Side-chain swaps in a minibinder against a bacterial I36 peptidase inhibitor

The target was a bacterial protein of peptidase inhibitor family I36, or possibly one domain of it.

Target sequence: MSVAAAFTALAVPAAQASPIHVNSLSDCPNGRVCMWTEGNFAYAPTAYPAVSFRSLNPGDHDRVSSWANKTPYQYCLYDNGNKELLDTLSPGKSRRTMPEGTNDRADSYGRC

The starting design was a 64-residue minibinder with this sequence: GYYFDDDDPNPKDIYFANIDDIREFLALLRARLRRTRSPLERRMLRAAYARTARKLRRRIRAAA

The predicted pose of the binder on its target:
Amino acid sequence: MSVAAAFTALAVPAAQASPIHVNSLSDCPNGRVCMWTEGNFAYAPTAYPAVSFRSLNPGDHDRVSSWANKTPYQYCLYDNGNKELLDTLSPGKSRRTMPEGTNDRADSYGRC
Amino acid sequence: GYYFDDDDPNPKDIYFANIDDIREFLALLRARLRRTRSPLERRMLRAAYARTARKLRRRIRAAA
């Protein structure tokens, strides 16, 4: 029988490892597009892959309040699939506060 | 969340955790530039590279 290893140690270190500080942009990995459900990059982001287009995870739908682009591509944030453009970020840029009328609306992102 | 300011519509440069993160991001930009022929995309990438390279120089000076 194969050894079935329980990785209980992994659960303990990961639960409280992420620091919370005034600017969480460093929590966004290089090569990713990151979404926060709070303004000013508060708490941990969801990090998304640098694909041409994708729907956000359900927990982020209509909740994005700040976002960042750590990829070498320009990205757009959309409502209603790709029907309504909410915001655009060049490589290495971030949005601390969503533009007026665009907060808590995004459901997808894509290269533009 | 704790802080909310919907009056700031302008995108800001990303804060990088350390010099190695900045170097890694510069490498991503260089790799993209090698593959891109579009003049508009190249201009955008050169601008992003210049912004990021300036950050690297500042961090190196501050670490000296």
């Amino acid at each position: 029988m194969s050894v079935a290893a329980a990785f209980t140690a992994l659960a303990v270190p990961a639960a409280q490892a992420s620091p919370i500080h005034v600017n969480s942009l460093s929590d966004c990995p290089n090569g990713r597009v990151c979404m926060w459900t709070e303004g000013n990059f508060a708490y941990a982001p969801t990090a998304y892959p640098a694909v041409s287009f994708r729907s956000l995870n359900p927990g982020d739908h209509d909740r994005v309040s700040s976002w960042a682009n750590k990829t070498p591509y320009q990205y757009c944030l959309y409502d209603n699939g790709n029907k309504e453009l909410l915001d655009t970020l060049s490589p290495g840029k971030s949005r601390r506060t969503m533009p007026e009328g665009t907060n808590d609306r995004a459901d997808s992102y894509g290269r533009c | 969340g704790y802080y909310f300011d919907d009056d700031d519509p302008n995108p800001k440069d990303i804060y990088f955790a350390n010099i190695d993160d900045i170097r890694e991001f510069l490498a991503l930009l260089r790799a993209r530039l090698r593959r891109t022929r579009s003049p508009l995309e190249r201009r955008m990438l050169r601008a992003a590279y210049a912004r990021t390279a300036r950050k690297l120089r500042r961090r190196i000076r501050a670490a000296a």

The site on the target took in a short helical turn at L25 and S26, the nearby N30, and the strands and loops of A68 to Q74 and L89 to R96. The binder met it with a long N-terminal loop and two helices. None of these binders was made or assayed, so every structure and binding effect here is a prediction. Each round applied a pair of swaps to the running best and was compared with it.

Round 1 tried Y2F/Y15I, and predicted affinity decreased sharply. The variant had no reliable placement on the target. Binder Y2 had made no lasting contact, and binder Y15 had only grazed target L25 and S26, so the old contacts did little to explain the loss. The starting design remained the running best.

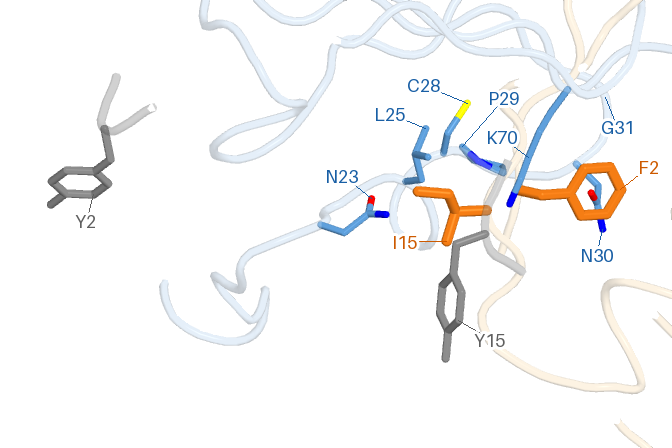
Close-up of Y15I/Y2F near target L25, N30 and K70, with old side chains in gray, new ones in orange and target residues in blue. These views use one predicted model apiece and draw its polar contacts as dashes; the text counts only contacts that most of the models share.

Round 2, Y2F/K12E, was predicted to bind more tightly and became the running best. Binder E12 kept the backbone hydrogen bonds that lysine had made with target S94, and added packing and a salt bridge with target R96. An acid suits a neighboring arginine better than another positive charge does, which probably explained the gain, since binder F2 only brushed target Q74 and C112. The presence of Y2F here also cast suspicion on Y15I in round 1.

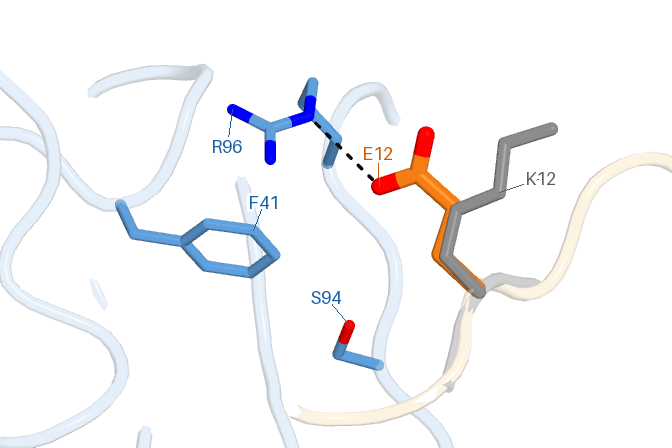
Close-up of K12E with target F41, S94 and R96.

In round 3, F4L/L29F had a strongly negative predicted effect and was dropped. Binder position 4 lost a faint contact. In the first helix, F29 reached target P91 as well as the P72 that leucine had covered, but binder M44 lost its packing on target Q74 and P91. The larger ring may have crowded out the second helix.

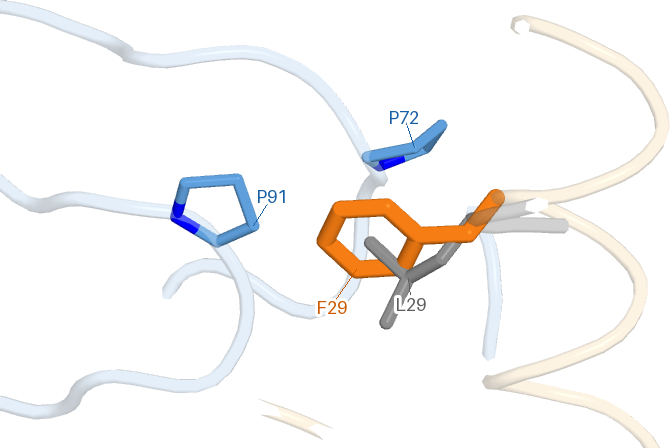
Close-up of L29F with target P72 and P91.

D8Q/F25L, in round 4, was predicted to bind far more weakly, and no trustworthy complex emerged. Binder D8 had formed a salt bridge with target R95, though it also lay near the like-charged target D87. Binder F25 had spread across target N30, K70, T71, P91 and G92, a surface that leucine might cover poorly. Either swap could have been responsible.

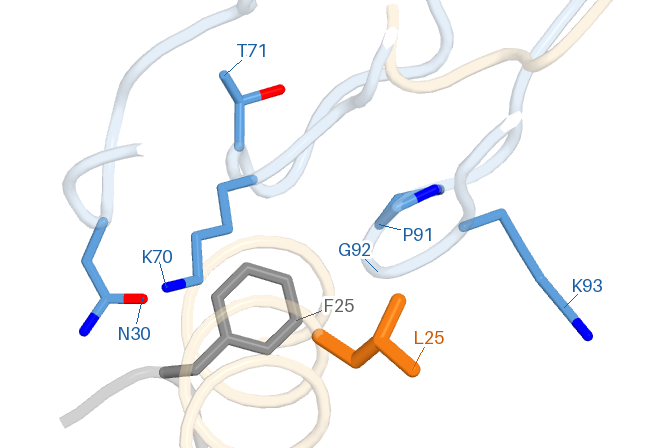
Close-up of F25L with target N30, K70, T71, P91 and G92.

Round 5 brought F4Y/L28K and a steep decrease in predicted affinity. The binder's position became uncertain. Binder F4 had been marginal to the interface, whereas L28 had rested against target N30 and P72. A charged lysine may have been a poor substitute for leucine against the nonpolar proline ring.

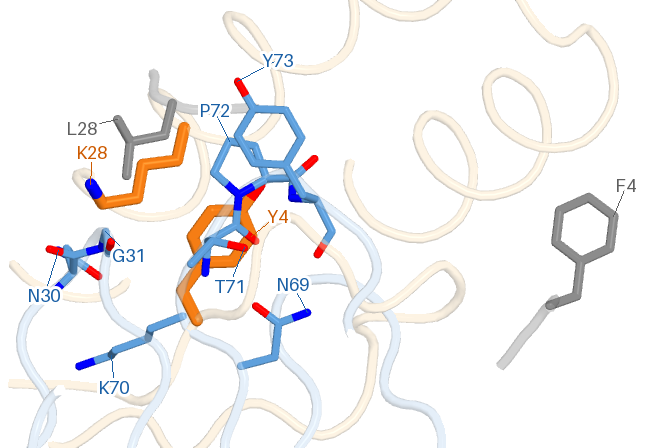
Close-up of L28K/F4Y with target N30, K70, P72 and Y73.

The round 6 pair, E24Y/A48F, was predicted to diminish binding greatly and gave no dependable binding mode. Binder E24 had hydrogen-bonded to target N30, and A48, in the second helix, had sat against target P91. An alanine in direct contact often leaves little space for a ring, so crowding was plausible, as was loss of the glutamate's bond.

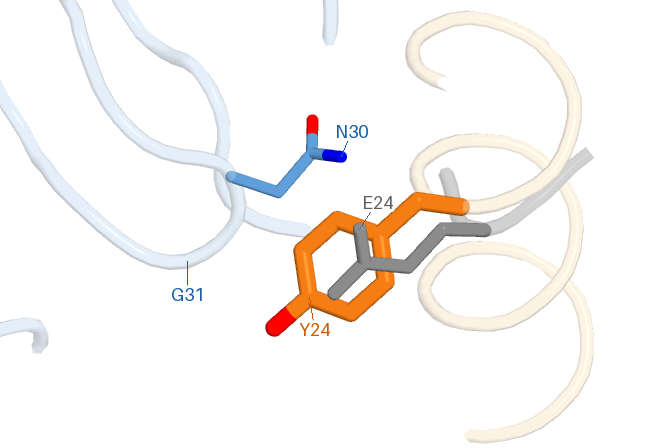
Close-up of E24Y with target N30 and G31.

With D5H/I14Y in round 7, the predicted effect was very negative. This variant could not be placed with confidence either. Binder D5 had no stable contact, but I14 had nestled among target L25, A68, K70, G92 and K93, pairing its backbone with G92. Tyrosine was probably too large for that niche.

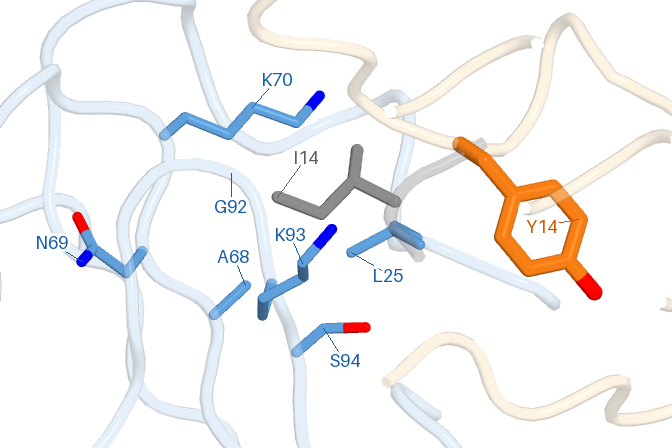
Close-up of I14Y with target L25, A68, K70, G92 and K93.

Round 8 introduced L45I/R51Q, and predicted affinity decreased. Binder L45 had packed against target P72, which isoleucine hardly reached. Binder R51 had hydrogen-bonded to the backbone of target P91 and lain along target K93 despite their like charges. Glutamine hydrogen-bonded to K93 instead, apparently too little to offset the losses at the two positions.

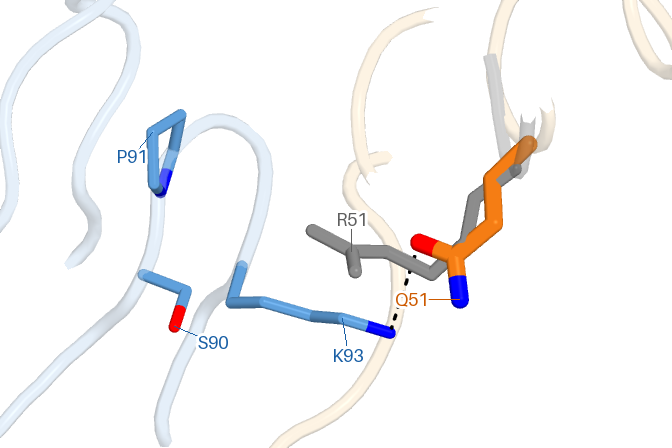
Close-up of R51Q with target S90, P91 and K93.

D5E/D13R followed in round 9 and was predicted to bind much more weakly. Binder D13 had formed a salt bridge with target K93, while arginine only skimmed the area and brought a positive charge toward that lysine. This seemed the likelier cause. New contacts, including binder E5 against target S90 and a salt bridge from binder D21 to target K70, did not compensate.

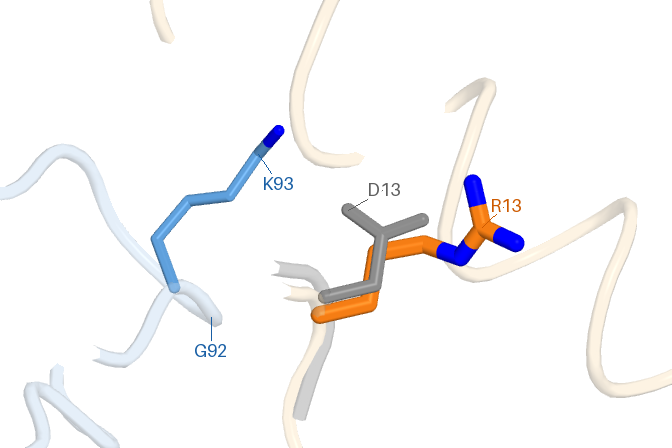
Close-up of D13R with target G92 and K93.

For round 10, D5I/P11L, the predicted effect was negative. Binder position 5 stayed free of the target. Binder P11 had lain against target K93 and R95, and leucine kept only R95. Binder N10 gained contacts with target R96 and T97, but binder F25 lost target N30. Proline restricts the backbone and may have held the loop in a better shape.

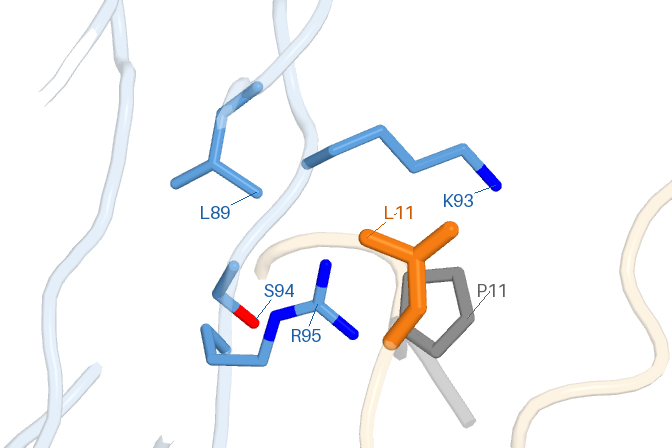
Close-up of P11L with target L89, K93, S94 and R95.

Round 11 combined A48W/R51L, and predicted affinity fell heavily, with no credible arrangement of the complex. Both binder positions had faced target P91. Tryptophan put a large ring where alanine had fitted, as phenylalanine had in round 6, and leucine could not reproduce the arginine's side-chain hydrogen bond.

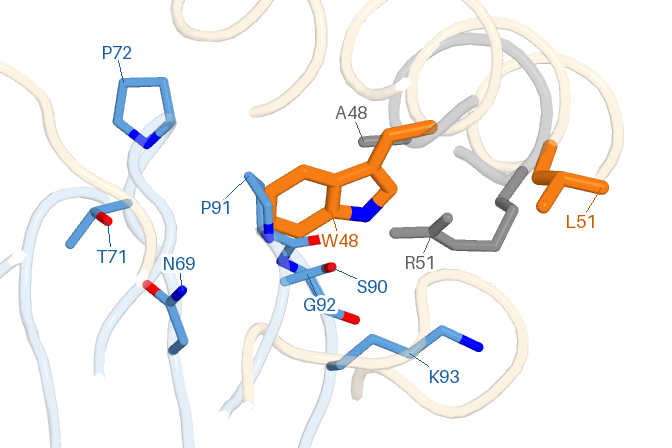
Close-up of R51L/A48W with target P72, S90, P91 and K93.

F2L/I14W, the round 12 variant, was predicted to bind more weakly. The binder shifted on the target, and its W14 lay outside the isoleucine's niche, just grazing target L25 and S26. Binder E12 lost its backbone bonds to target S94, although binder Y15 gained contacts with target L25 and K70. Position 2 lost only a faint contact, so bulk at position 14 was again the likely problem.

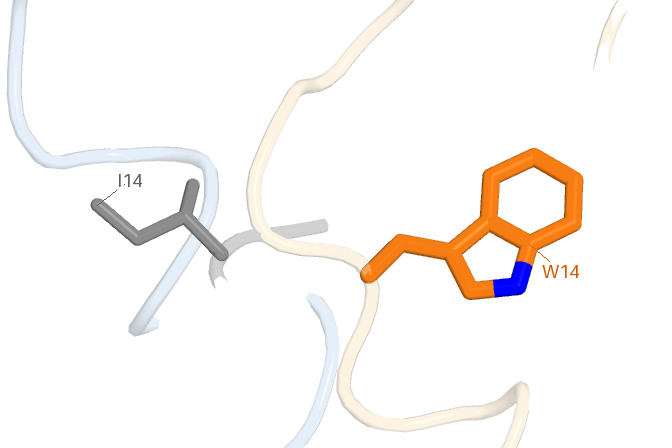
Close-up of the binder swap I14W.

Round 13 made G1Y/F16D, which was predicted to diminish binding. Binder position 1 had no persistent contact before or after. Binder F16 had leaned on target K70, and aspartate gave this up without forming a salt bridge. That lysine seemed better served here by a ring against its hydrocarbon chain than by an opposite charge.

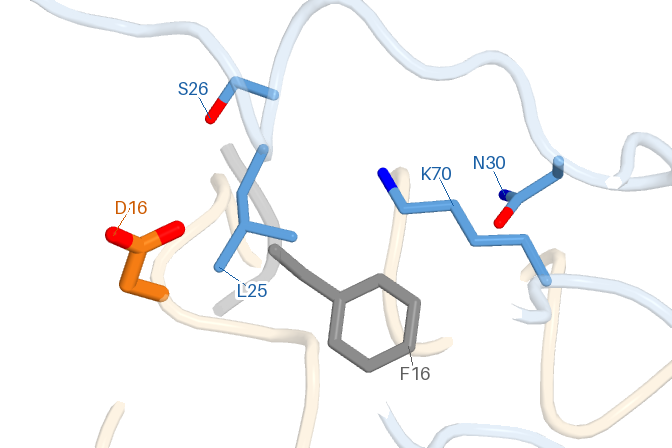
Close-up of F16D with target L25, S26, N30 and K70.

In round 14, F2L/F25A decreased predicted affinity severely and left the binder without a reliable position. Binder F2 had contributed little, while alanine removed the ring of F25 from between the target's K70 and P91 segments. Together with round 4, this suggested that the surface needed a broad side chain, though neither round changed F25 alone.

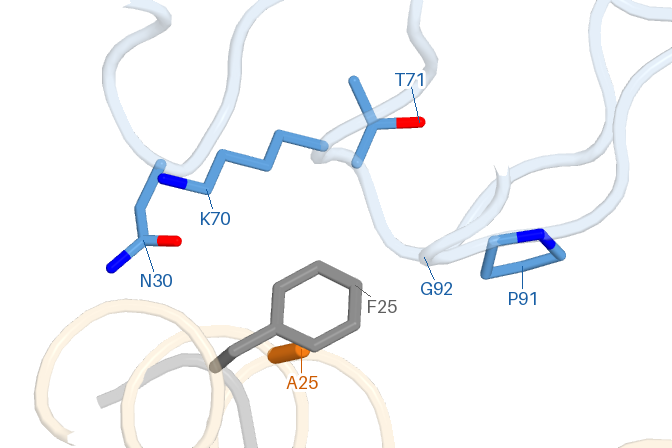
Close-up of F25A with target N30, K70, T71, P91 and G92.

The predicted effect of D21S/R51E in round 15 was negative. Binder S21 kept the backbone hydrogen bond to target N30 and added a side-chain one. Binder E51 turned the charge repulsion with target K93 into a salt bridge, but lost the bond to the target P91 backbone, and binder I14 slipped off target L25. Arginine's reach and hydrogen bonding may have mattered more than charge matching.

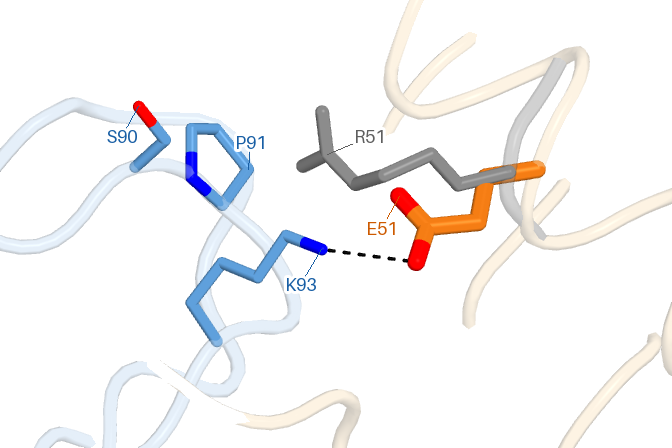
Close-up of R51E with target S90, P91 and K93.

Round 16, F4S/I14V, was predicted to boost binding and became the running best. Binder S4 made no lasting contact. The smaller V14 let go of target L25 and A68 but kept its packing on target K70, G92 and K93 and its backbone bond to G92. Binder Y15 now settled against target L25 and S26 and made a backbone hydrogen bond to K70. Valine may have made room for this, although F4S could also have contributed.

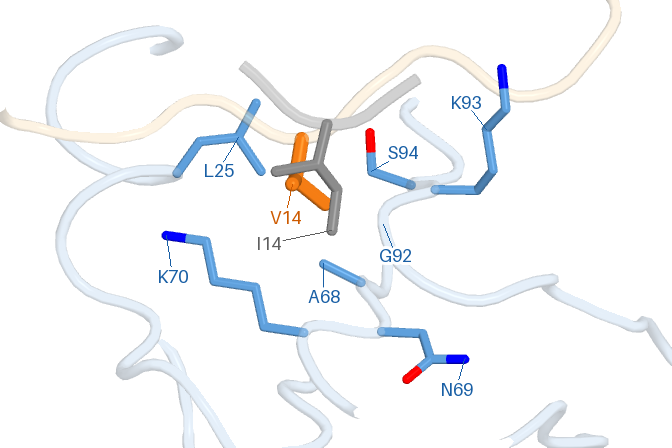
Close-up of I14V with target L25, A68, K70, G92 and K93.

L28Y/L45R, in round 17, was predicted to bind far more weakly, and its placement was unresolved. The two binder leucines, one from each helix, had both pressed on target P72. A bulkier ring and a long charged chain probably fitted poorly around that proline, but their effects could not be separated.

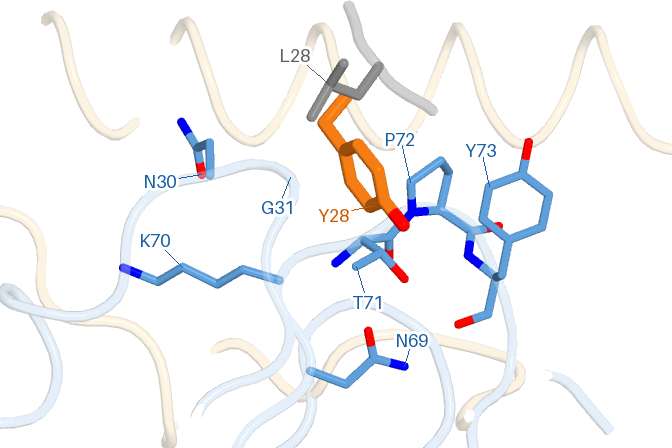
Close-up of L28Y with target N30, K70, P72 and Y73.

Round 18 tried D13T/R32N, and predicted affinity decreased. Threonine at binder position 13 lost the salt bridge to target K93, as arginine had in round 9. Binder N32 kept the packing on target P72 and Y73 and added a hydrogen bond to the P72 backbone, while binder L45 lost contact with P72. The missing salt bridge was a plausible cause, though not an isolated one.

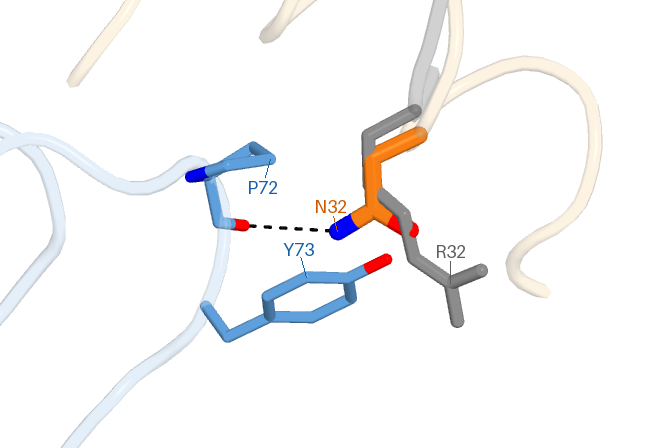
Close-up of R32N with target P72 and Y73.

With F2R/A17R in round 19, predicted binding was essentially unchanged, and the running best stood. Binder position 2 had no stable contact with either side chain. Binder R17 packed against target S26, which alanine had only brushed, to no evident benefit.

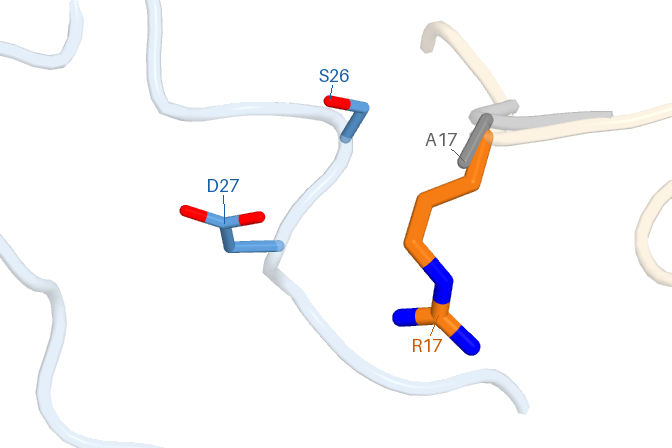
Close-up of A17R with target S26 and D27.

The best design overall came from round 16 and carried Y2F/F4S/K12E/I14V. It had a confidently modelled interface and was predicted to bind far more tightly than the start.

Final sequence: GFYSDDDDPNPEDVYFANIDDIREFLALLRARLRRTRSPLERRMLRAAYARTARKLRRRIRAAA

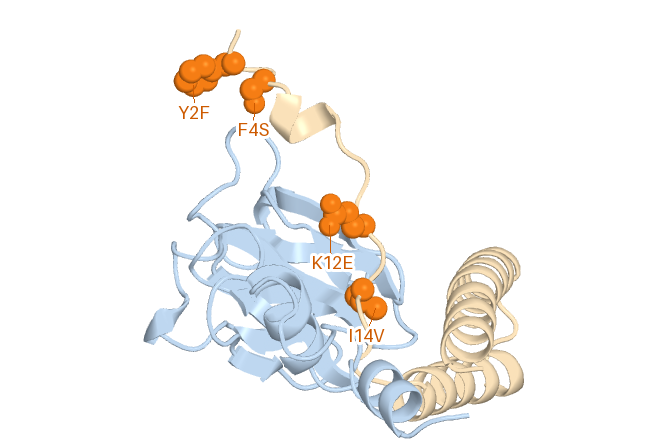
The whole final complex, with the target in pale blue, the binder in pale orange and the side chains that differ from the start as orange spheres.

Because the swaps came in pairs, the preferences at single positions remained inferences. Along the target's G92 to R96 stretch, the predictions favored a binder loop that paired its backbone with G92 and S94 and offered acids to the basic side chains: binder E12 for target R96 and binder D13 for target K93. They also favored proline at binder position 11, a compact branched residue at 14, and aromatic rings at 15 and 16 against target L25, S26 and K70.

Around target P72 and P91, the predictions favored closely fitted nonpolar side chains on the binder: phenylalanine at 25, leucines at 28, 29 and 45, methionine at 44 and alanine at 48. The preferred design also kept binder D21 and E24 hydrogen-bonded to target N30, and binder R51 reaching the target P91 backbone. They disfavored large rings at binder positions 14, 28, 29 and 48, smaller side chains at 25, charges in place of the leucines on target P72, and loss of the acid at 13 or the arginine at 51.